Scientist: The site on this PemK/MazF family toxin from Photorhabdus mixes greasy side chains with hydroxyls, charges and exposed backbone. How does a 67-residue minibinder cover the grease while satisfying the polar groups?

The target is MAQQHKTIRFTPLATIGSIVWCRFPESVGMPGPKSRPALVIAVSPTDHAVIVVYGTSQKTHQIYPGEFLIQTTDIDFELTGLAYDTKFNLNNEVKLFYDSNWFEVAPAWRALPIPVTPRMGTLPASYYDAARRAAAHLKK

The starting binder is MLRFSPDEAINSLIFLFLPPRARRAVREAAEEARRRGADLEFYPLPSGGVAIVFTDDPDVVIEVPPD

The predicted pose of the binder on its target:
Amino acid sequence: MAQQHKTIRFTPLATIGSIVWCRFPESVGMPGPKSRPALVIAVSPTDHAVIVVYGTSQKTHQIYPGEFLIQTTDIDFELTGLAYDTKFNLNNEVKLFYDSNWFEVAPAWRALPIPVTPRMGTLPASYYDAARRAAAHLKK
Amino acid sequence: MLRFSPDEAINSLIFLFLPPRARRAVREAAEEARRRGADLEFYPLPSGGVAIVFTDDPDVVIEVPPD
């Protein structure tokens, strides 16, 4: 049967602005214990890797420098594949190989077709200015 | 600041949202970074543009104005 050691590379590589289902690390080099939405802010075709920032539905009424919010009430929210108001923090980027060590197939929250890649949706163009402003407030 | 390899810099949200002149500047910086074996760091400017710094020579700053 399936080998417990097999790593599955997801193809095609996620695109910039994709929202993906990510085992976002809480400790350096270790996949997180549960998956969460992550925003792809850059990709490395050479490494078959993506640079992501995690999304959280906690404390979304407090938006700090480097963060931006996507709200369930926004007209194009459905494009994201998210279930809740979600903020992304551009200060917390991490580069991950786009494979089953770091990502899971997206949850089947919606009707068919059943997801076969980690992709949940995309950042709508209406948020590009908010993302750019968040990037302008990055520290260091 | 966001740090990207030359490949990542031209495949990033920052690059995607830049006007054509600014995209050309980043593309040229990425080519130079590749020749140096360096990465690029992006810093916001008060003007609304970005500063690009090569990781191997942080004293040299390339400023990309907003459109």

Colleague: Every structure and binding effect here is computed, not measured. The binder starts with L2, F4, L13 and F17 against largely nonpolar surface, D7 and E8 at polar groups, and N11 and L13 hydrogen-bonded to the backbone of a target strand. Each variant is built on the best design so far and compared with it.

Scientist: The L2→A variant binds about as well as the starting design. True or false?

Colleague: False; it is predicted to bind worse. The binder's L2, in its opening loop, rests against target L138. Alanine loses that contact and only grazes target E93, probably because it is too short. Leucine stays.

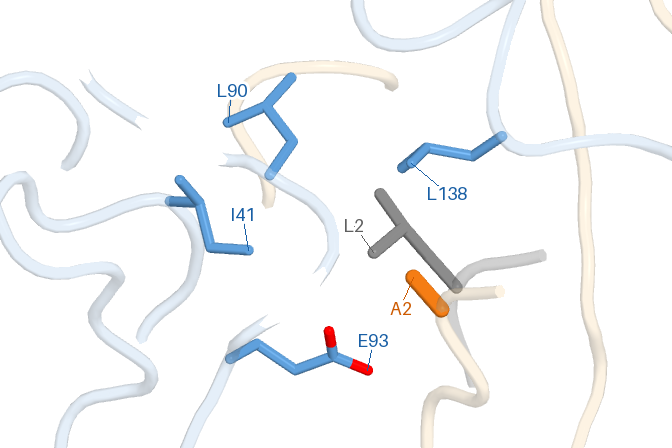
L2→A near target I41, E93 and L138, with the old side chain gray, the new one orange and target residues blue. Dashes in these pictures mark polar contacts in a single prediction; only those that persist from model to model count as bonds in the text.

Scientist: Would F4→M change binding?

Colleague: Yes, predicted binding is weaker. In the same loop, F4 lies on target A42 and I51. With methionine the binder has no reliable placement, so I can only infer that a rigid ring suits this patch better than a flexible chain. F4 stays.

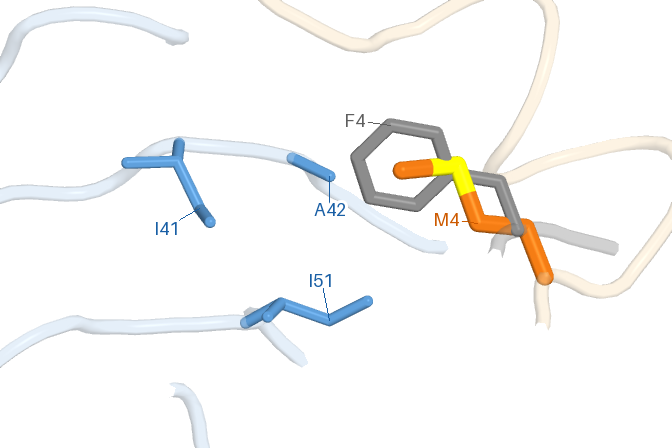
F4→M beside target I41, A42 and I51.

Scientist: Does E8→Q make a weaker binder?

Colleague: Yes, far weaker in the prediction. E8, in the binder's first helix, fits against target S44 and I51 and forms a salt bridge with K95, despite the like charge of nearby D47. Glutamine has similar size but no charge, and leaves the complex uncertain. The salt bridge likely matters, and E8 stays.

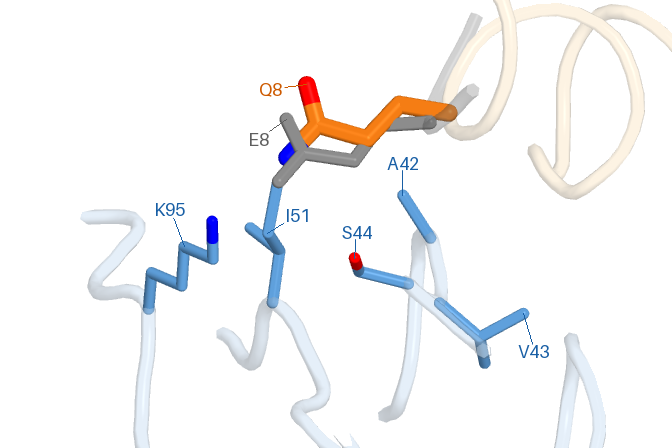
E8→Q among target S44, I51 and K95.

Scientist: How does binding shift, if at all, with N11→A?

Colleague: It shifts sharply downward in the prediction. The binder's loop residue N11 makes a backbone-to-backbone hydrogen bond with target V43 and leans on V43 and P45. The alanine variant has no dependable fit. Alanine has the same backbone groups, so the lost side-chain packing may be responsible. N11 stays.

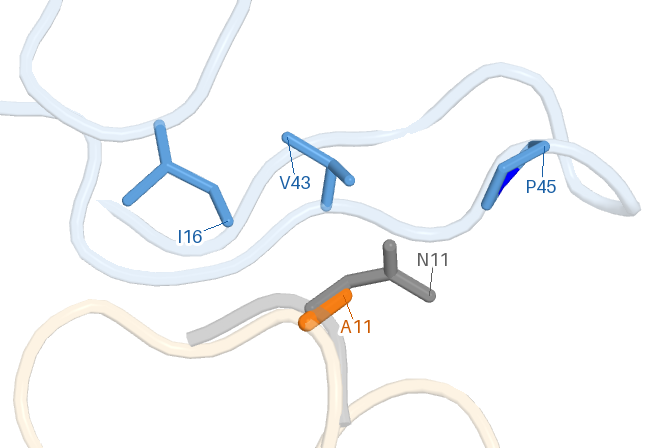
N11→A beside target V43 and P45.

Scientist: F17→Y leaves binding about equal. True or false?

Colleague: False; the variant is predicted to bind worse. F17, in the binder's second helix, meets target Y128, A131 and R132. Tyrosine touches and hydrogen-bonds to Y128 but loses the other two, although binder P44 picks up R132. Perhaps the spot cannot comfortably take more bulk. The substitution is dropped.

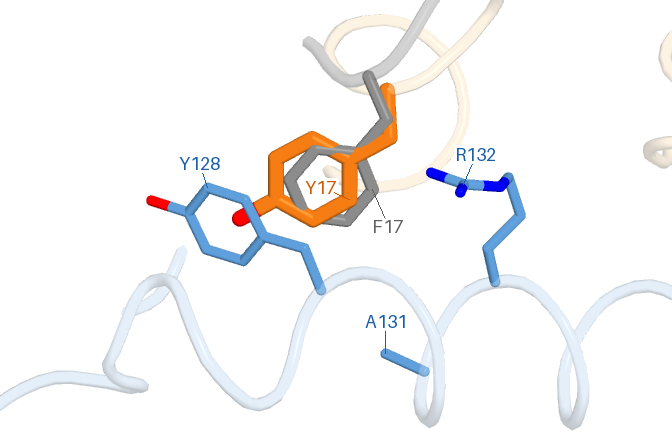
F17→Y beside target Y128, A131 and R132.

Scientist: Would D7→E bind any differently?

Colleague: Yes, more strongly, by prediction. D7, in the binder's first helix, hydrogen-bonds to the side chain and backbone of target T46. Glutamate keeps those bonds, adds one to S44, and settles against S44, P45 and T46. Its extra methylene seems to bring the carboxylate within reach of both hydroxyls. E7 is carried forward.

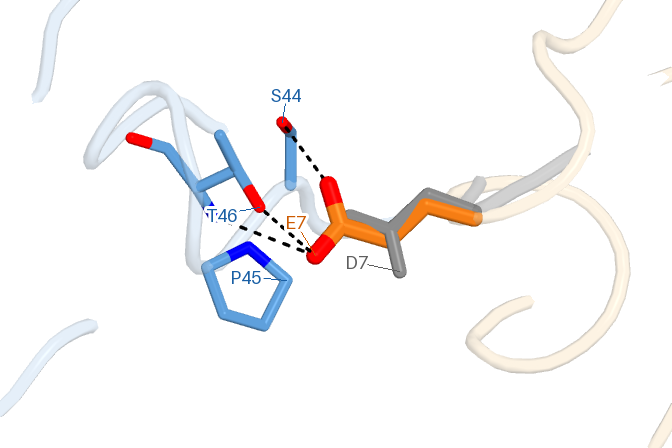
D7→E at target S44, P45 and T46.

Scientist: Does E7→P weaken that design?

Colleague: Yes, predicted binding is much weaker. Proline gives up E7's hydrogen bonds to target S44 and T46 and merely brushes V43. Binder M1 also loses its backbone bond to target K139. Proline has no carboxylate and constrains the backbone, and either could contribute. E7 stays.

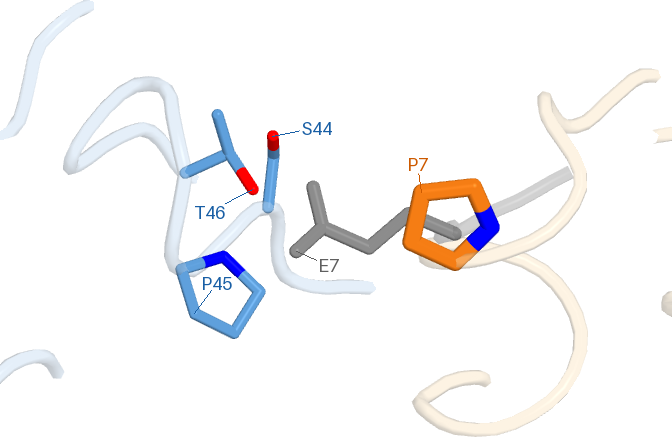
E7→P at target S44, P45 and T46.

Scientist: Which way does binding move with E8→Q, now that E7 is present?

Colleague: Steeply downward again in the prediction. E8 still pairs with target K95, and glutamine again yields no trustworthy complex. The neighbouring glutamate evidently cannot compensate, so E8 stays.

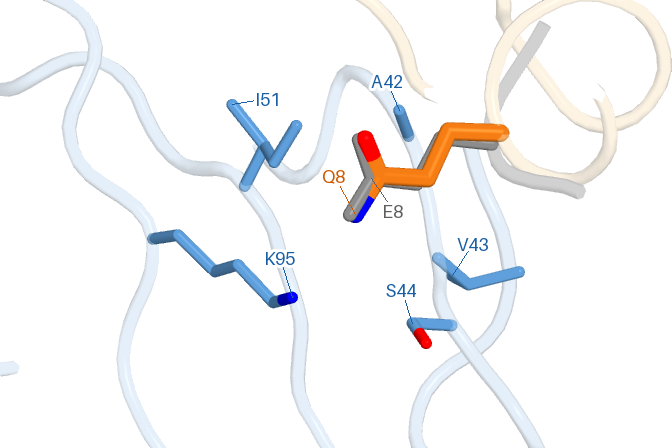
E8→Q in the E7 design, near target S44, I51 and K95.

Scientist: The E7→L variant matches the best design so far. True or false?

Colleague: False; its predicted binding is far worse, with no clear placement on the target. Leucine offers bulk but cannot replace E7's hydrogen bonds to target S44 and T46, which suggests that packing alone is insufficient here. E7 stays.

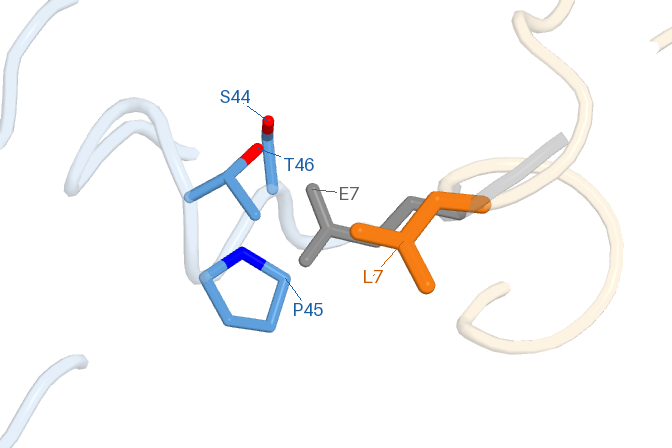
E7→L at target S44, P45 and T46.

Scientist: Would L2→I make any difference?

Colleague: Yes, it is predicted to bind more strongly. In this design L2 touches target I41, E93 and L138, and isoleucine keeps only E93 and L138. Meanwhile, binder M1 gains contact with target K140, and binder L13 with target L39. Branching nearer the backbone may seat the loop better, though the contacts don't settle it. I2 joins E7.

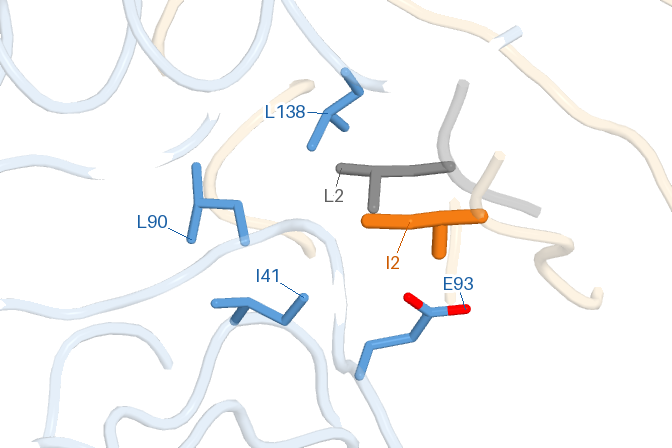
L2→I among target I41, E93 and L138.

Scientist: Is the binder weaker with E8→W?

Colleague: Yes, the prediction is far weaker, and the complex is poorly defined. Tryptophan cannot form E8's salt bridge with target K95, and its large ring may crowd S44 and I51. E8 stays.

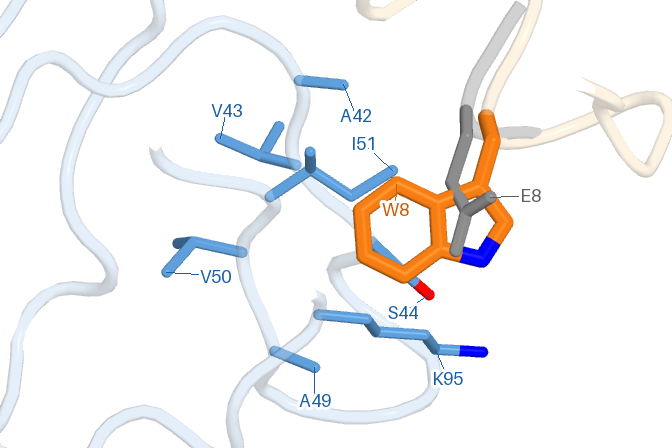
E8→W among target S44, I51 and K95.

Scientist: What happens to binding with L13→Y?

Colleague: Predicted binding falls a long way. L13, in the binder's second helix, nestles against target G17, L39 and I41 and bonds backbone to backbone with I41. No convincing arrangement emerges with tyrosine, which is plausibly too large and polar for this greasy spot. L13 stays.

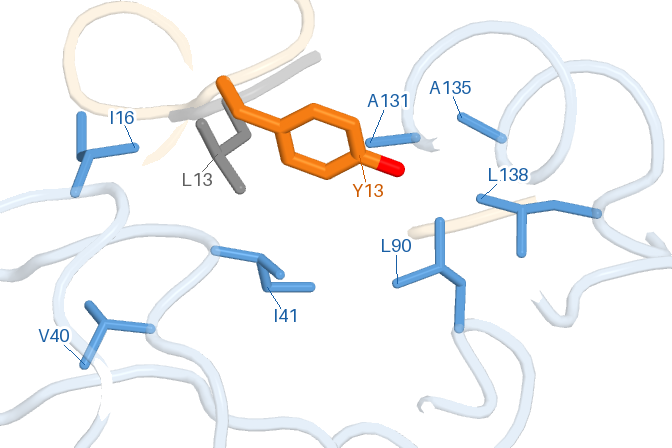
L13→Y near target I16, V40 and I41.

Scientist: F17→A binds about as well as the best design so far. True or false?

Colleague: False; it is predicted to bind better. Alanine loses the ring's contact with target A131 but still touches Y128 and R132, and its backbone now hydrogen-bonds to R132. Binder L13 trades target L39 for L123 and Y128. Removing bulk may let the helix sit closer, which also fits tyrosine's poorer showing. A17 is carried forward with I2 and E7.

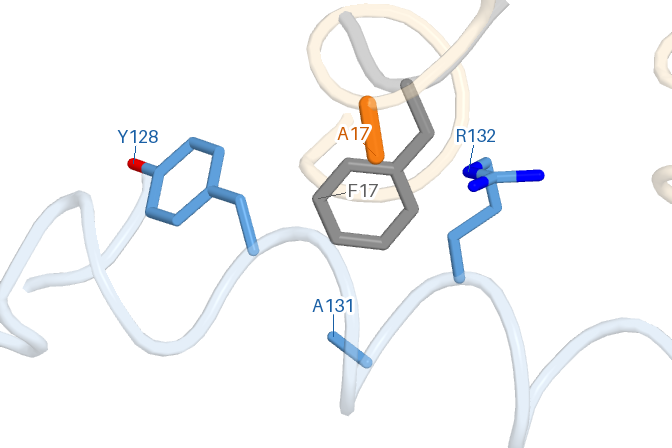
F17→A beside target Y128, A131 and R132.

Scientist: Would going back with E7→D alter binding now?

Colleague: Yes, it is expected to weaken. Where E7 hydrogen-bonds to target S44 and T46, aspartate only skims V43 and T46. The charge is the same, which again points to reach. E7 stays.

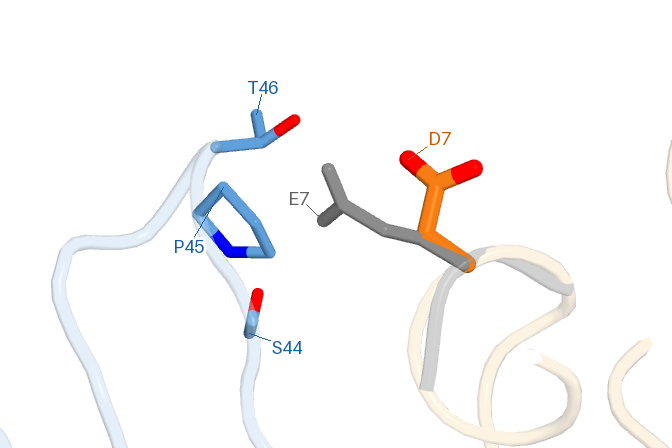
E7→D at target S44, P45 and T46.

Scientist: Does S12→T weaken binding?

Colleague: Yes, greatly, in the prediction. Both serine and threonine at this binder loop position touch target A42. Elsewhere, binder M1, I2 and F4 lose contact with target K139, L138 and A42 respectively, while binder P44 regains target A136. The added methyl may push the opening loop out of place. S12 stays.

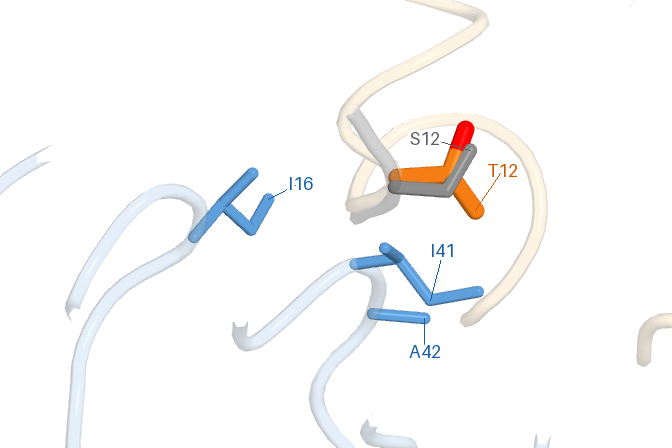
S12→T near target I41 and A42.

Scientist: How does N11→R shift binding?

Colleague: Predicted binding hardly shifts. Arginine keeps N11's backbone bond and packing with target V43, and also touches P45. Given alanine's result, the position seems to need more than a methyl, though not specifically an amide. With no clear gain, N11 stays.

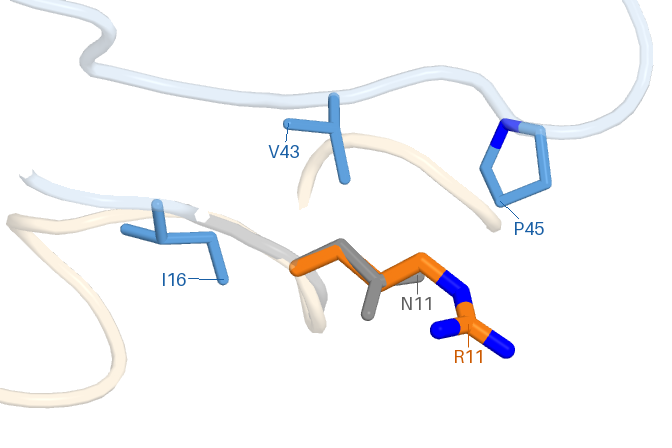
N11→R beside target V43 and P45.

Scientist: E8→D binds about equally with the best design so far. True or false?

Colleague: False; it is predicted to bind far worse. Aspartate keeps the salt bridge with target K95 and the contact with I51, and hydrogen-bonds to S44. But it no longer packs against S44 or K95, and binder L13 loses target L123. Glutamate's length apparently matters as well as its charge, so E8 stays.

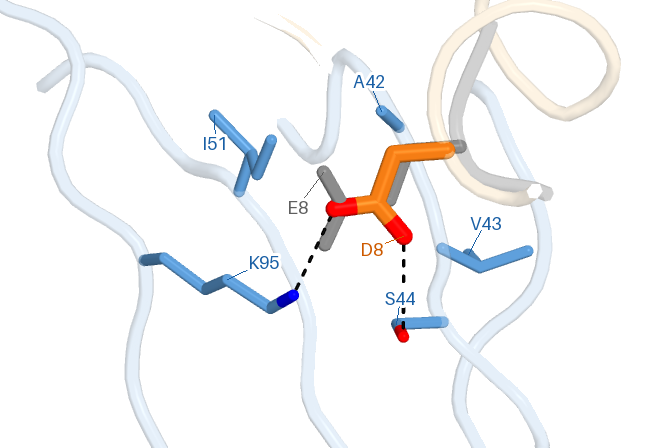
E8→D among target S44, I51 and K95.

Scientist: Would V53→I bind any differently?

Colleague: No, essentially no differently in the prediction. V53, in the binder's second strand, scarcely reaches target K140, and isoleucine makes no lasting contact. The position seems peripheral, and V53 stays.

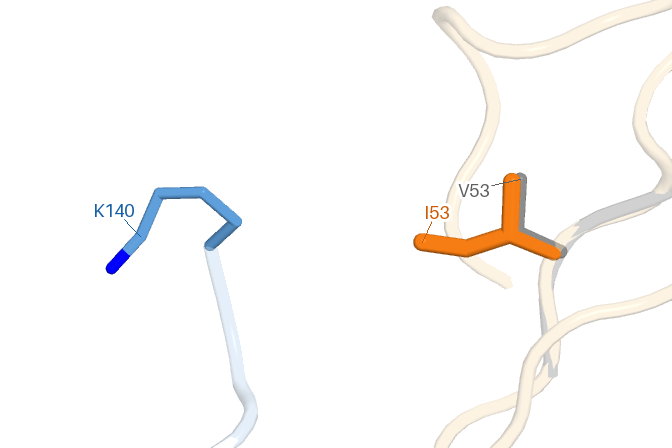
V53→I near target K140.

Scientist: Which design comes out best overall?

Colleague: The one combining L2→I, D7→E and F17→A. It is predicted to bind far better than the start, with a confidently modelled interface.

Its sequence is MIRFSPEEAINSLIFLALPPRARRAVREAAEEARRRGADLEFYPLPSGGVAIVFTDDPDVVIEVPPD

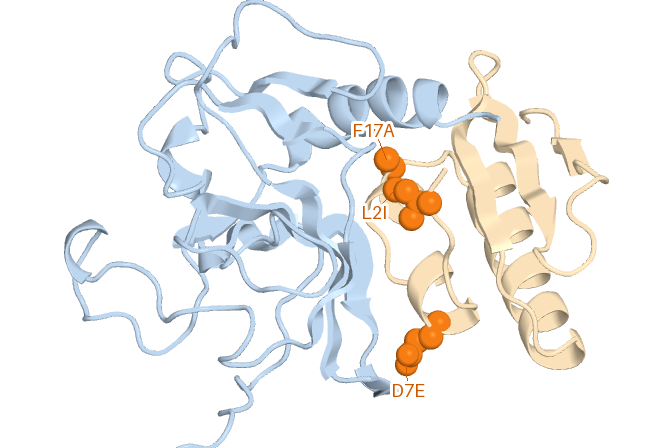
The final complex, with the target pale blue, the binder pale orange and the side chains that differ from the start as orange spheres.

Scientist: What does this target want from a binder?

Colleague: The predictions favor glutamates at binder positions 7 and 8, one hydrogen-bonding to target S44 and T46, the other pairing with K95 while lying against I51. Shorter or uncharged replacements fare worse at both.

They favor closely fitting nonpolar side chains around these: binder I2 on target L138, F4 on A42 and I51, and L13 on I16 and I41. Binder positions 11 and 13 anchor the backbone to target V43 and I41, with asparagine or arginine serving at 11. Small residues suit two places, binder S12 against target A42 and binder A17 against target Y128 and R132.

The predictions argue against alanine at binder positions 2 and 11, methionine at 4, threonine at 12, tyrosine at 13 and aromatic rings at 17. Keeping a salt bridge or adding a hydrogen bond is not enough if the surrounding fit suffers.